# Mutating a minibinder against a CinA C-terminal domain-containing protein

The target is a CinA C-terminal domain-containing protein from Actinomycetota.

Target sequence: MSAARVVEALRLAGQTVATAESLTGGLLCAALVDVPGASAVVRGGVVAYAPEVKVDVLGVAADVVAERGTVDRLTAEQMALGARRELGADWAVSTTGVAGPDPSEGKPVGTVFVAVVGPAGSRVIDLHLEGDRRAVREQTVAAALSALVARVEEQNDPAPR

Starting binder sequence: ERLRRLTAEDLERMLEETGGDPTAFYRQARDEFNQIFDDYVRENGYPSPEDRRAWRAQRRLLSRLFLALLERAAR

A model of the two together, with the target as the first chain:
Amino acid sequence: MSAARVVEALRLAGQTVATAESLTGGLLCAALVDVPGASAVVRGGVVAYAPEVKVDVLGVAADVVAERGTVDRLTAEQMALGARRELGADWAVSTTGVAGPDPSEGKPVGTVFVAVVGPAGSRVIDLHLEGDRRAVREQTVAAALSALVARVEEQNDPAPR
Amino acid sequence: ERLRRLTAEDLERMLEETGGDPTAFYRQARDEFNQIFDDYVRENGYPSPEDRRAWRAQRRLLSRLFLALLERAAR
Repeated sequence: MSAARVVEALRLAGQTVATAESLTGGLLCAALVDVPGASAVVRGGVVAYAPEVKVDVLGVAADVVAERGTVDRLTAEQMALGARRELGADWAVSTTGVAGPDPSEGKPVGTVFVAVVGPAGSRVIDLHLEGDRRAVREQTVAAALSALVARVEEQNDPAPR
Repeated sequence: ERLRRLTAEDLERMLEETGGDPTAFYRQARDEFNQIFDDYVRENGYPSPEDRRAWRAQRRLLSRLFLALLERAAR
């Protein structure tokens, strides 16, 4: 399970992580917390479900939300940067998207952005997921964990020779 | 070490540099605001609770100023 790999990789590196969640509603943070030993590495998370919470709590730029919306690559990145700052973490991962059943902001159900921010920078992943509301939210959690573990392991890979 | 905040002089200068354009002003102020925090953390570690409270208050002020400037421009 990617969550256990995330916790172990972070523990070995002496690093911490925070979450910034919209459509996943806390499921991503819960998946990390389910892992024994998570308290050493998980700083916490923010569920920024309403647009103004993204601005007020996570510091997403007001113009970005006004012009691009809440389901956008830049919004996702700024959510993760905000959580990293607010919780004092080394890493942050964010989720924002359209879980359904209706489209939102002119984007179809299954449109999701995941951002991973770490000491070496940001990575944003565009997802186009299938299934009902629950399936979209659950697939987002899985994708976010996979993206996070890949970045943490990539940065902290043992030195070659 | 204290976390530096943007001064009224800083904000006034940025308004002049951006010609009073609300979006340009806000972007410039926000970028500098975030850079100050990030530089502080790199040099000093995570700021004190007092400094973080002041930092959050200024962030909210910048957002309100942006919205107010947009409202005036739309009239």

All structures and binding effects here are model predictions, and experiments might show something different.

## 1. Y46A

Y46A ranks about level with the starting design, which remains the incumbent. Tyr46, in a binder loop, hydrogen-bonds to the backbone of target Arg85 and Glu86 and lies against Leu87 and Gly88. Alanine keeps none of these contacts, but binder Arg52 takes over the backbone bonds and binder Trp55 gains contact with target Glu86, which may offset the loss.

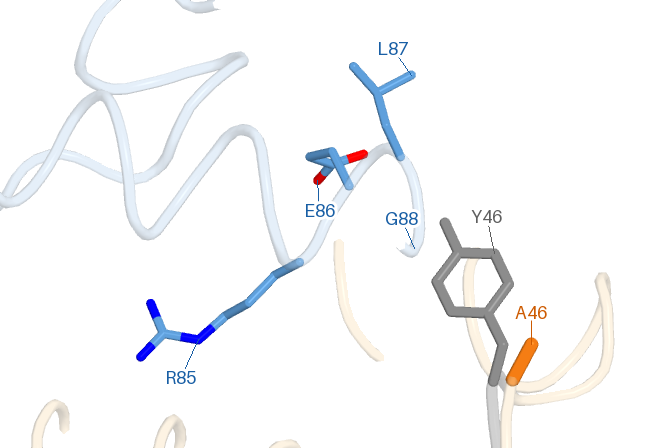
Y46A, with the old side chain in gray, the new one in orange, and target Arg85, Glu86, Leu87 and Gly88 in blue. Only one of the repeated predictions is pictured each time, with dashes for its possible hydrogen bonds; the text follows the consensus of the predictions, so the two can differ.

## 2. R56P

With R56P, predicted binding is far weaker. Arg56, in the binder's third helix, rests against target Glu86 and forms a salt bridge with it. The mutant cannot be placed reliably on the target. Proline removes the positive charge and also tends to disrupt helices, so either effect could contribute.

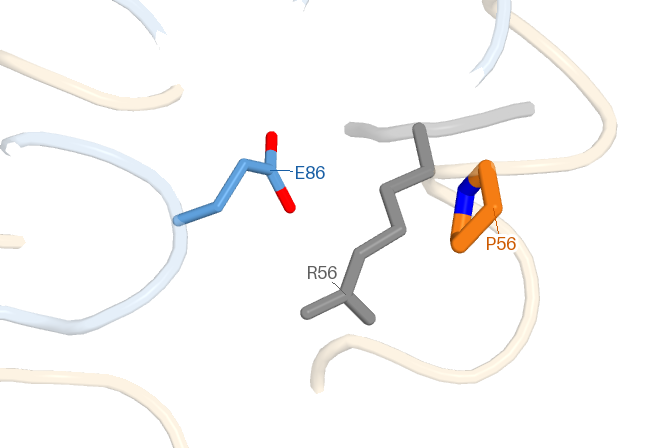
R56P beside target Glu86.

## 3. R60Y

The R60Y mutant ranks lower than the incumbent. Arg60, in the binder's third helix, only grazes target Asp56, whereas tyrosine packs against it. Closer contact need not help: an acidic side chain may be better served by a nearby positive charge than by a ring that limits its access to water.

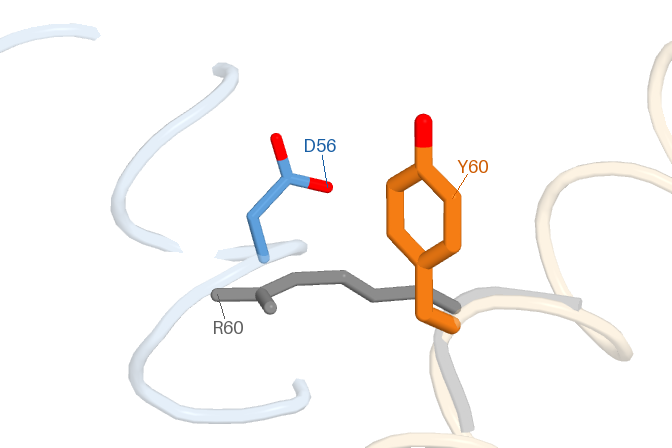
R60Y beside target Asp56.

## 4. S63K

S63K makes the design far less likely to bind, by the model. Ser63, in the binder's third helix, makes only slight contact with target Val55, and with lysine there is no dependable bound arrangement. A long, charged side chain may not fit the space that serine occupies.

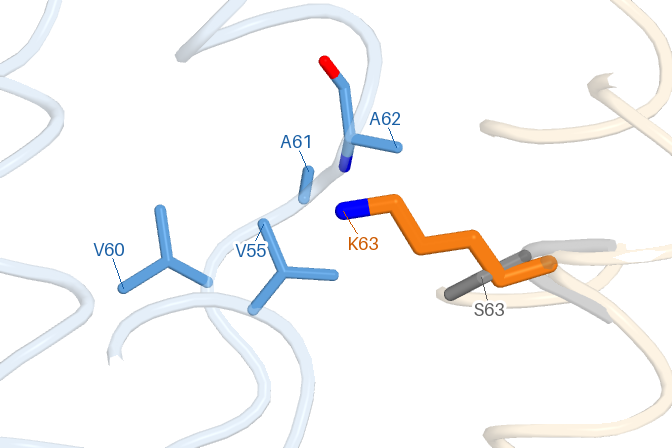
S63K laid onto the incumbent's pose, with target Val55, Val60, Ala61 and Ala62.

## 5. Y26R

Y26R ranks far lower. Tyr26, in the binder's second helix, lies across target Ala61, Ala62 and Asp63 and hydrogen-bonds to the backbone of Ala62. The arginine mutant's placement is uncertain. Although arginine could in principle pair with the aspartate, it probably covers the small, nonpolar alanines less well than a rigid ring does.

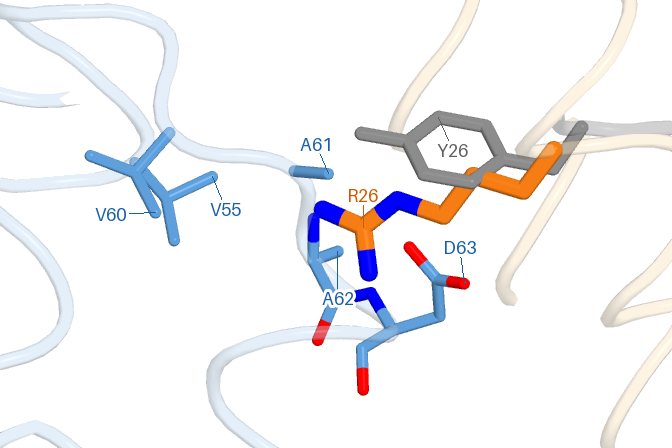
Y26R overlaid on the incumbent's pose, near target Ala61, Ala62 and Asp63.

## 6. Y46I

Predicted binding is weaker with Y46I. Isoleucine in the binder's loop touches only target Gly88, giving up tyrosine's backbone hydrogen bonds and its contact with target Leu87. Binder Arg52 reaches the backbone of target Glu86, but not that of Arg85 as it does in the alanine mutant. This less complete compensation may explain why isoleucine fares worse than alanine.

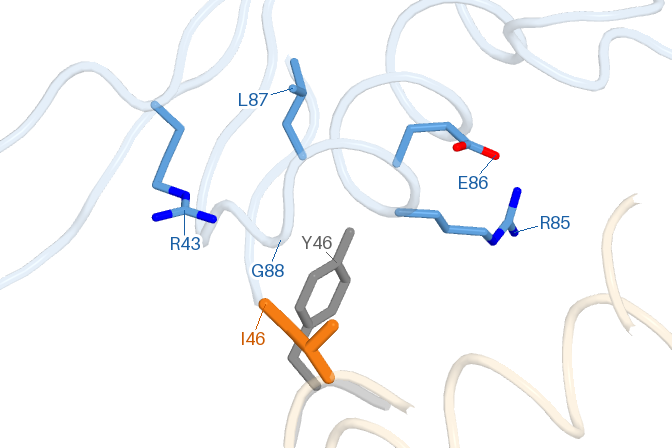
Y46I with target Arg43 and the stretch from Arg85 to Gly88.

## 7. R59S

By the model, the R59S mutant is much less likely to bind. From the binder's third helix, Arg59 hydrogen-bonds to the backbone of target Asp56 and Val57, leans on Gly59 and forms a salt bridge with Glu86. With serine, no convincing complex emerges. A short, neutral side chain presumably cannot tie these separate stretches of the target together.

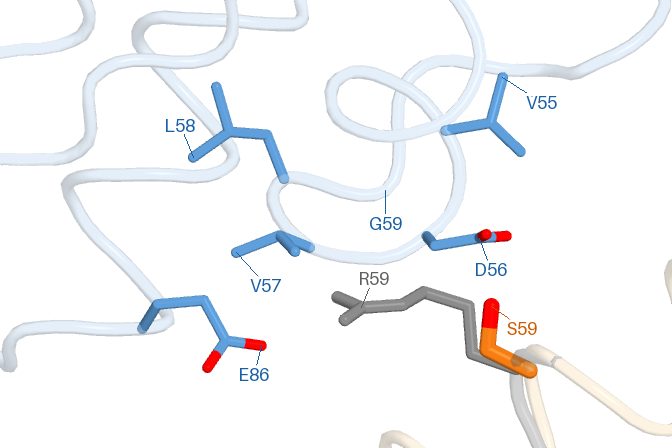
R59S laid onto the incumbent's pose, with target Val55 through Gly59 and Glu86.

## 8. N34E

N34E ranks lower than the incumbent. Asn34, in the binder's second helix, sits against target Arg85, and glutamate keeps that contact while adding a salt bridge. Meanwhile, binder Arg59 loses its hydrogen bond to the backbone of target Asp56. The new charge pair may be worth less than the bonding it disturbs.

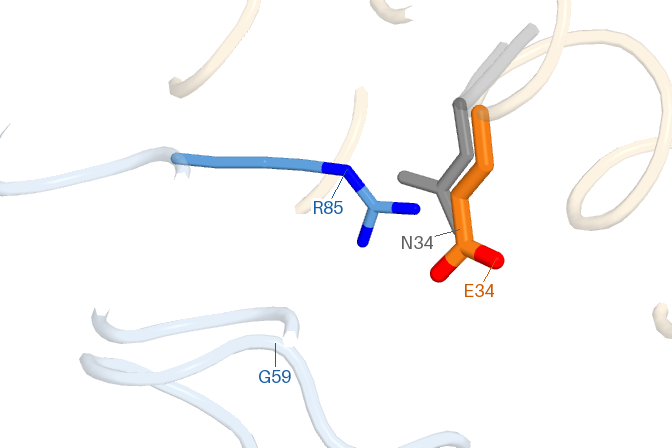
N34E with target Gly59 and Arg85.

## 9. Y46W

Predicted binding is stronger with Y46W, and this mutant becomes the incumbent. In the binder's loop, tryptophan preserves the hydrogen bond to the backbone of target Arg85 and the contacts with Leu87 and Gly88. At target Glu86, it trades tyrosine's backbone bond for packing. The larger ring plausibly covers the end of this target helix more fully.

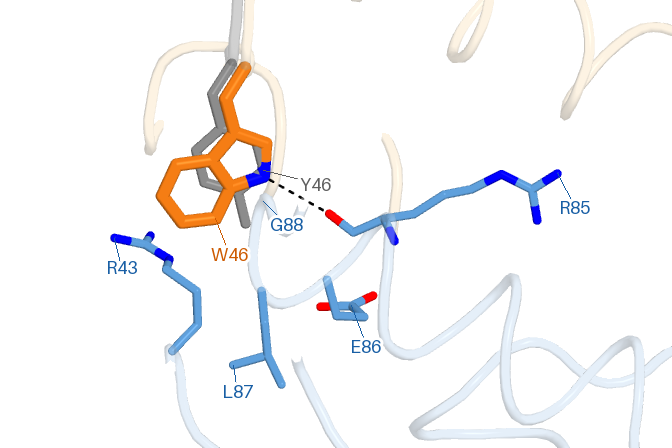
Y46W with target Arg43, Arg85, Glu86, Leu87 and Gly88.

## 10. R56I

Added to the Y46W incumbent, R56I ranks far lower. Binder Arg56 supplies packing and a salt bridge to target Glu86, and the model cannot settle on a complex with isoleucine in its place. Isoleucine suits a helix better than proline does, so their shared result points to the loss of arginine's charge and reach as the likely cause.

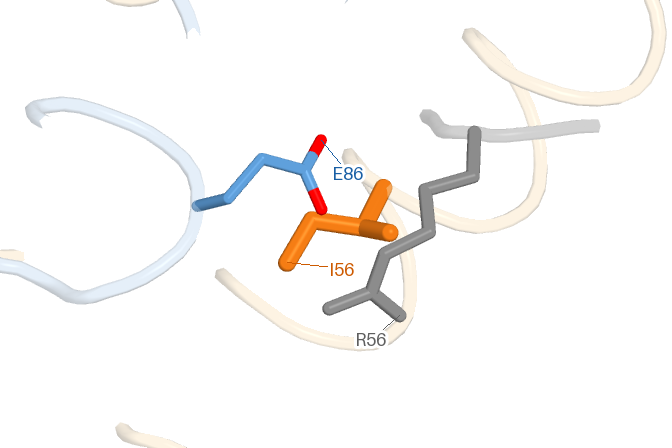
R56I beside target Glu86.

## 11. F37Q

F37Q greatly weakens predicted binding. Phe37, in the binder's second helix, presses against target Arg85, while the glutamine mutant has no reliable docking position. An aromatic ring offers arginine a broad, flat surface, which a flexible polar side chain probably cannot reproduce.

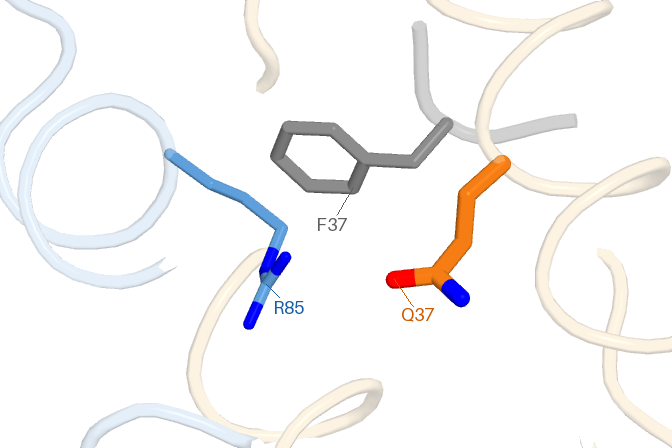
F37Q beside target Arg85.

## 12. F66Y

The F66Y mutant ranks higher and becomes the incumbent, now carrying Y46W+F66Y. At this site in the binder's third helix, both rings rest on target Ala62 and Asp63, so the contacts do not explain the gain. The added hydroxyl may simply suit the polar surroundings of the aspartate.

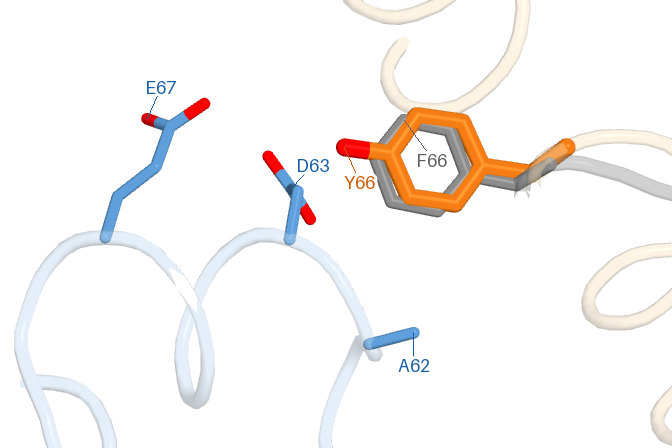
F66Y with target Ala62, Asp63 and Glu67.

## 13. L67R

L67R leaves the design less likely to bind, by the model. Leu67, in the binder's third helix, has no lasting contact with the target. Arginine brushes target Val55, Asp56 and Ala62, and binder Arg30 picks up a hydrogen bond to target Gln78. These additions do not account for the decline, though leucine might help support the binder's own fold.

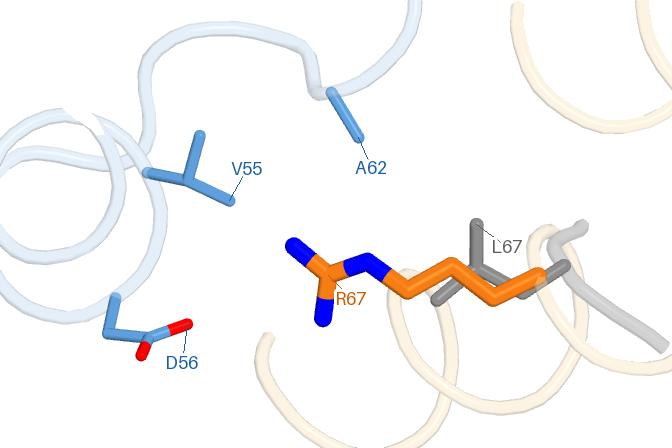
L67R with target Val55, Asp56 and Ala62.

## 14. Y26M

Predicted binding is much weaker for Y26M. Without binder Tyr26 covering target Ala61, Ala62 and Asp63, the model is again unsure where the binder sits. Methionine is hydrophobic but has neither a ring nor a hydroxyl for the backbone hydrogen bond, which suggests that nonpolar bulk alone is insufficient here.

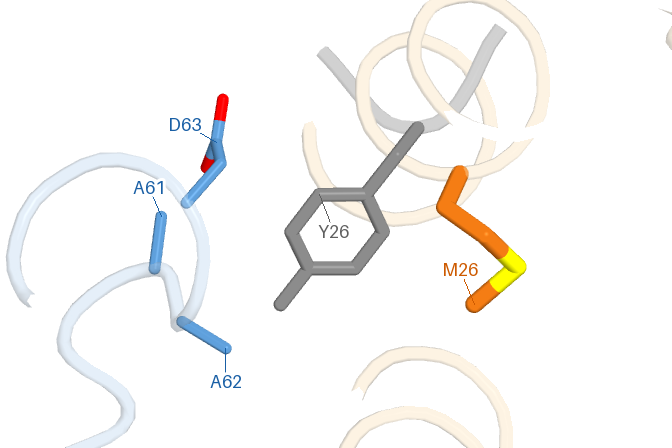
Y26M with target Ala61, Ala62 and Asp63.

## 15. L65I

L65I leaves the ranking essentially unchanged and is not carried forward. Neither leucine nor isoleucine at this position in the binder's third helix makes persistent contact with the target. A conservative swap away from the contact surface would be expected to matter little.

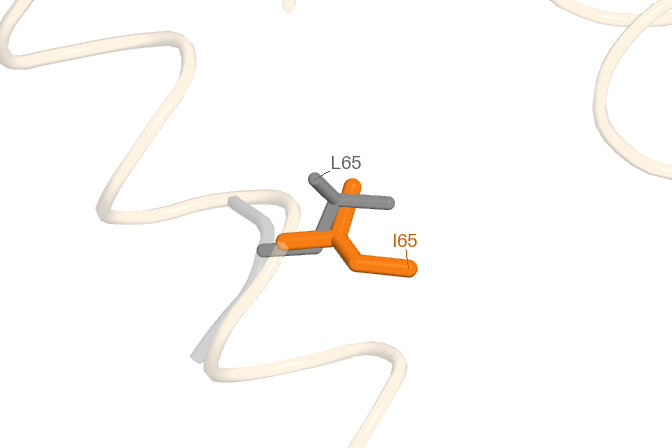
L65I, with no target residue near enough to be drawn.

## 16. R30T

R30T ranks far below the incumbent. Arg30, in the binder's second helix, hydrogen-bonds to the backbone of target Gly59 and lies against Ala61. Threonine loses touch with this target loop, probably because it is too short to span the gap.

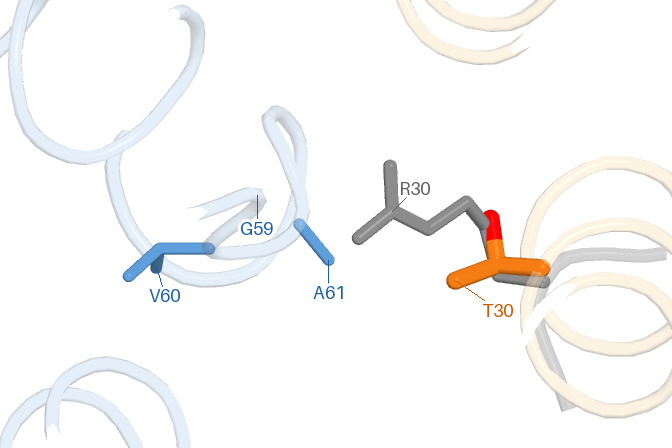
R30T with target Gly59, Val60 and Ala61.

## 17. W55Y

The model finds the W55Y mutant far less likely to bind. Trp55, in the binder's third helix, packs against target Arg85 and Glu86, which tyrosine scarcely reaches. Binder Trp46 also exchanges its backbone hydrogen bond to target Arg85 for packing, while binder Arg30 gains a bond to target Gln78. The smaller ring seems to loosen this patch by more than those gains can repay.

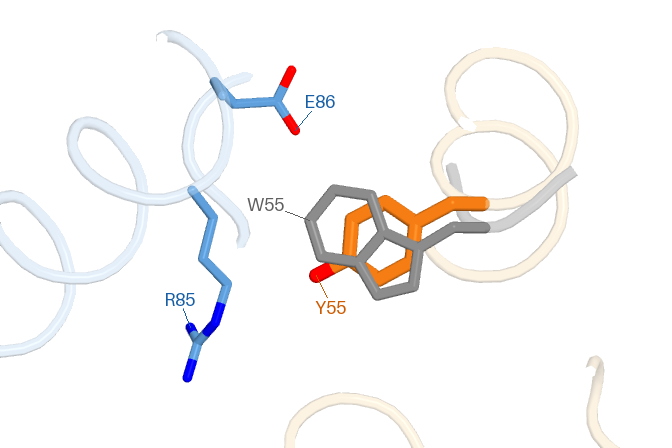
W55Y with target Arg85 and Glu86.

## 18. Y26E

With Y26E, predicted binding is far weaker. The mutation removes the binder ring that covers target Ala61, Ala62 and Asp63, and no trustworthy placement results. Repulsion from the aspartate may contribute, but positive, neutral and negative replacements all fare badly, so losing tyrosine's fit and hydrogen bond is the simpler explanation.

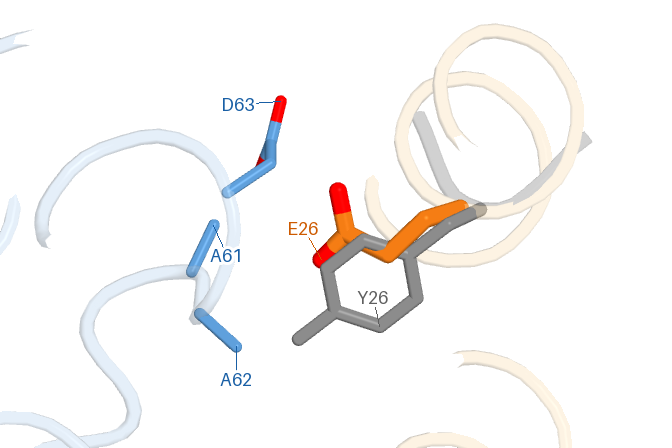
Y26E laid onto the incumbent's pose, with target Ala61, Ala62 and Asp63.

## 19. F37E

F37E ranks far lower. Despite its complementary charge, glutamate hardly meets target Arg85, where binder Phe37 packs in the incumbent. The binder shifts, and target Arg85 loses its contact with binder Asn34, its salt bridge with Asp38 and its backbone bond with Trp46. Binder Trp46 instead leans on target Arg84 and Arg85, while binder Arg52 approaches the like charge of target Arg43. Together with F37Q, this suggests that the ring helps hold the binder in position.

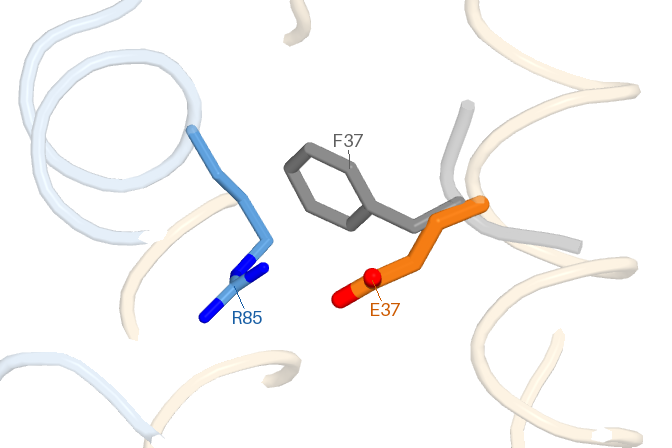
F37E beside target Arg85.

## The final design and what the target favors

The best design is Y46W+F66Y, whose predicted binding is far stronger than that of the starting design and whose interface is modelled with confidence.

Final binder sequence: ERLRRLTAEDLERMLEETGGDPTAFYRQARDEFNQIFDDYVRENGWPSPEDRRAWRAQRRLLSRLYLALLERAAR

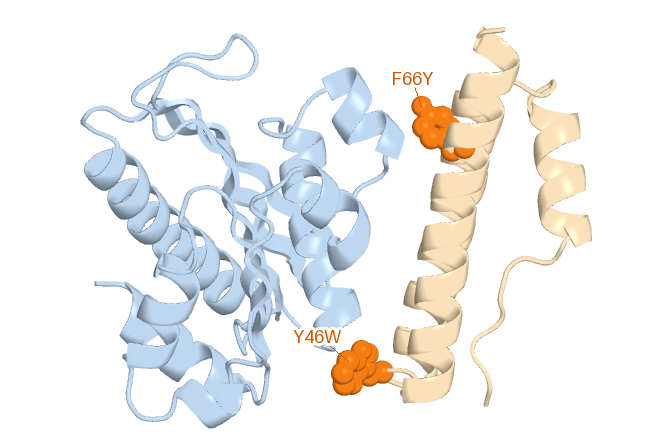
The whole final complex, with the target in pale blue, the binder in pale orange and the side chains changed by Y46W+F66Y as orange spheres.

The predictions favor aromatic side chains on two patches of the target. Around target Arg85 through Gly88, the binder does best with Phe37, Trp46 and Trp55, accompanied by Asn34 and by salt bridges from binder Asp38 to target Arg85 and from binder Arg56 to target Glu86. Binder position 46 is comparatively forgiving, since alanine is tolerated, although isoleucine is disfavored.

Around target Ala61 through Asp63, the model prefers tyrosine at binder positions 26 and 66. Binder Thr23 also touches target Asp63, and binder Arg27 pairs with target Asp63 and Glu67, though neither position is tested by mutation, nor is binder Asp38. Between the patches, the predictions favor the long side chains of binder Arg30 and Arg59, which reach the target's backbone.

The changes to avoid, by the model, are shortening the binder's arginines at 30, 56 and 59, removing or shrinking its rings at 26, 37 and 55, and replacing its small Ser63 with something as long and charged as lysine. Extra contacts alone are a poor guide, since R60Y, N34E and L67R each add some and still rank lower. The predicted gains come from modestly enlarging aromatic residues that already lie against the target.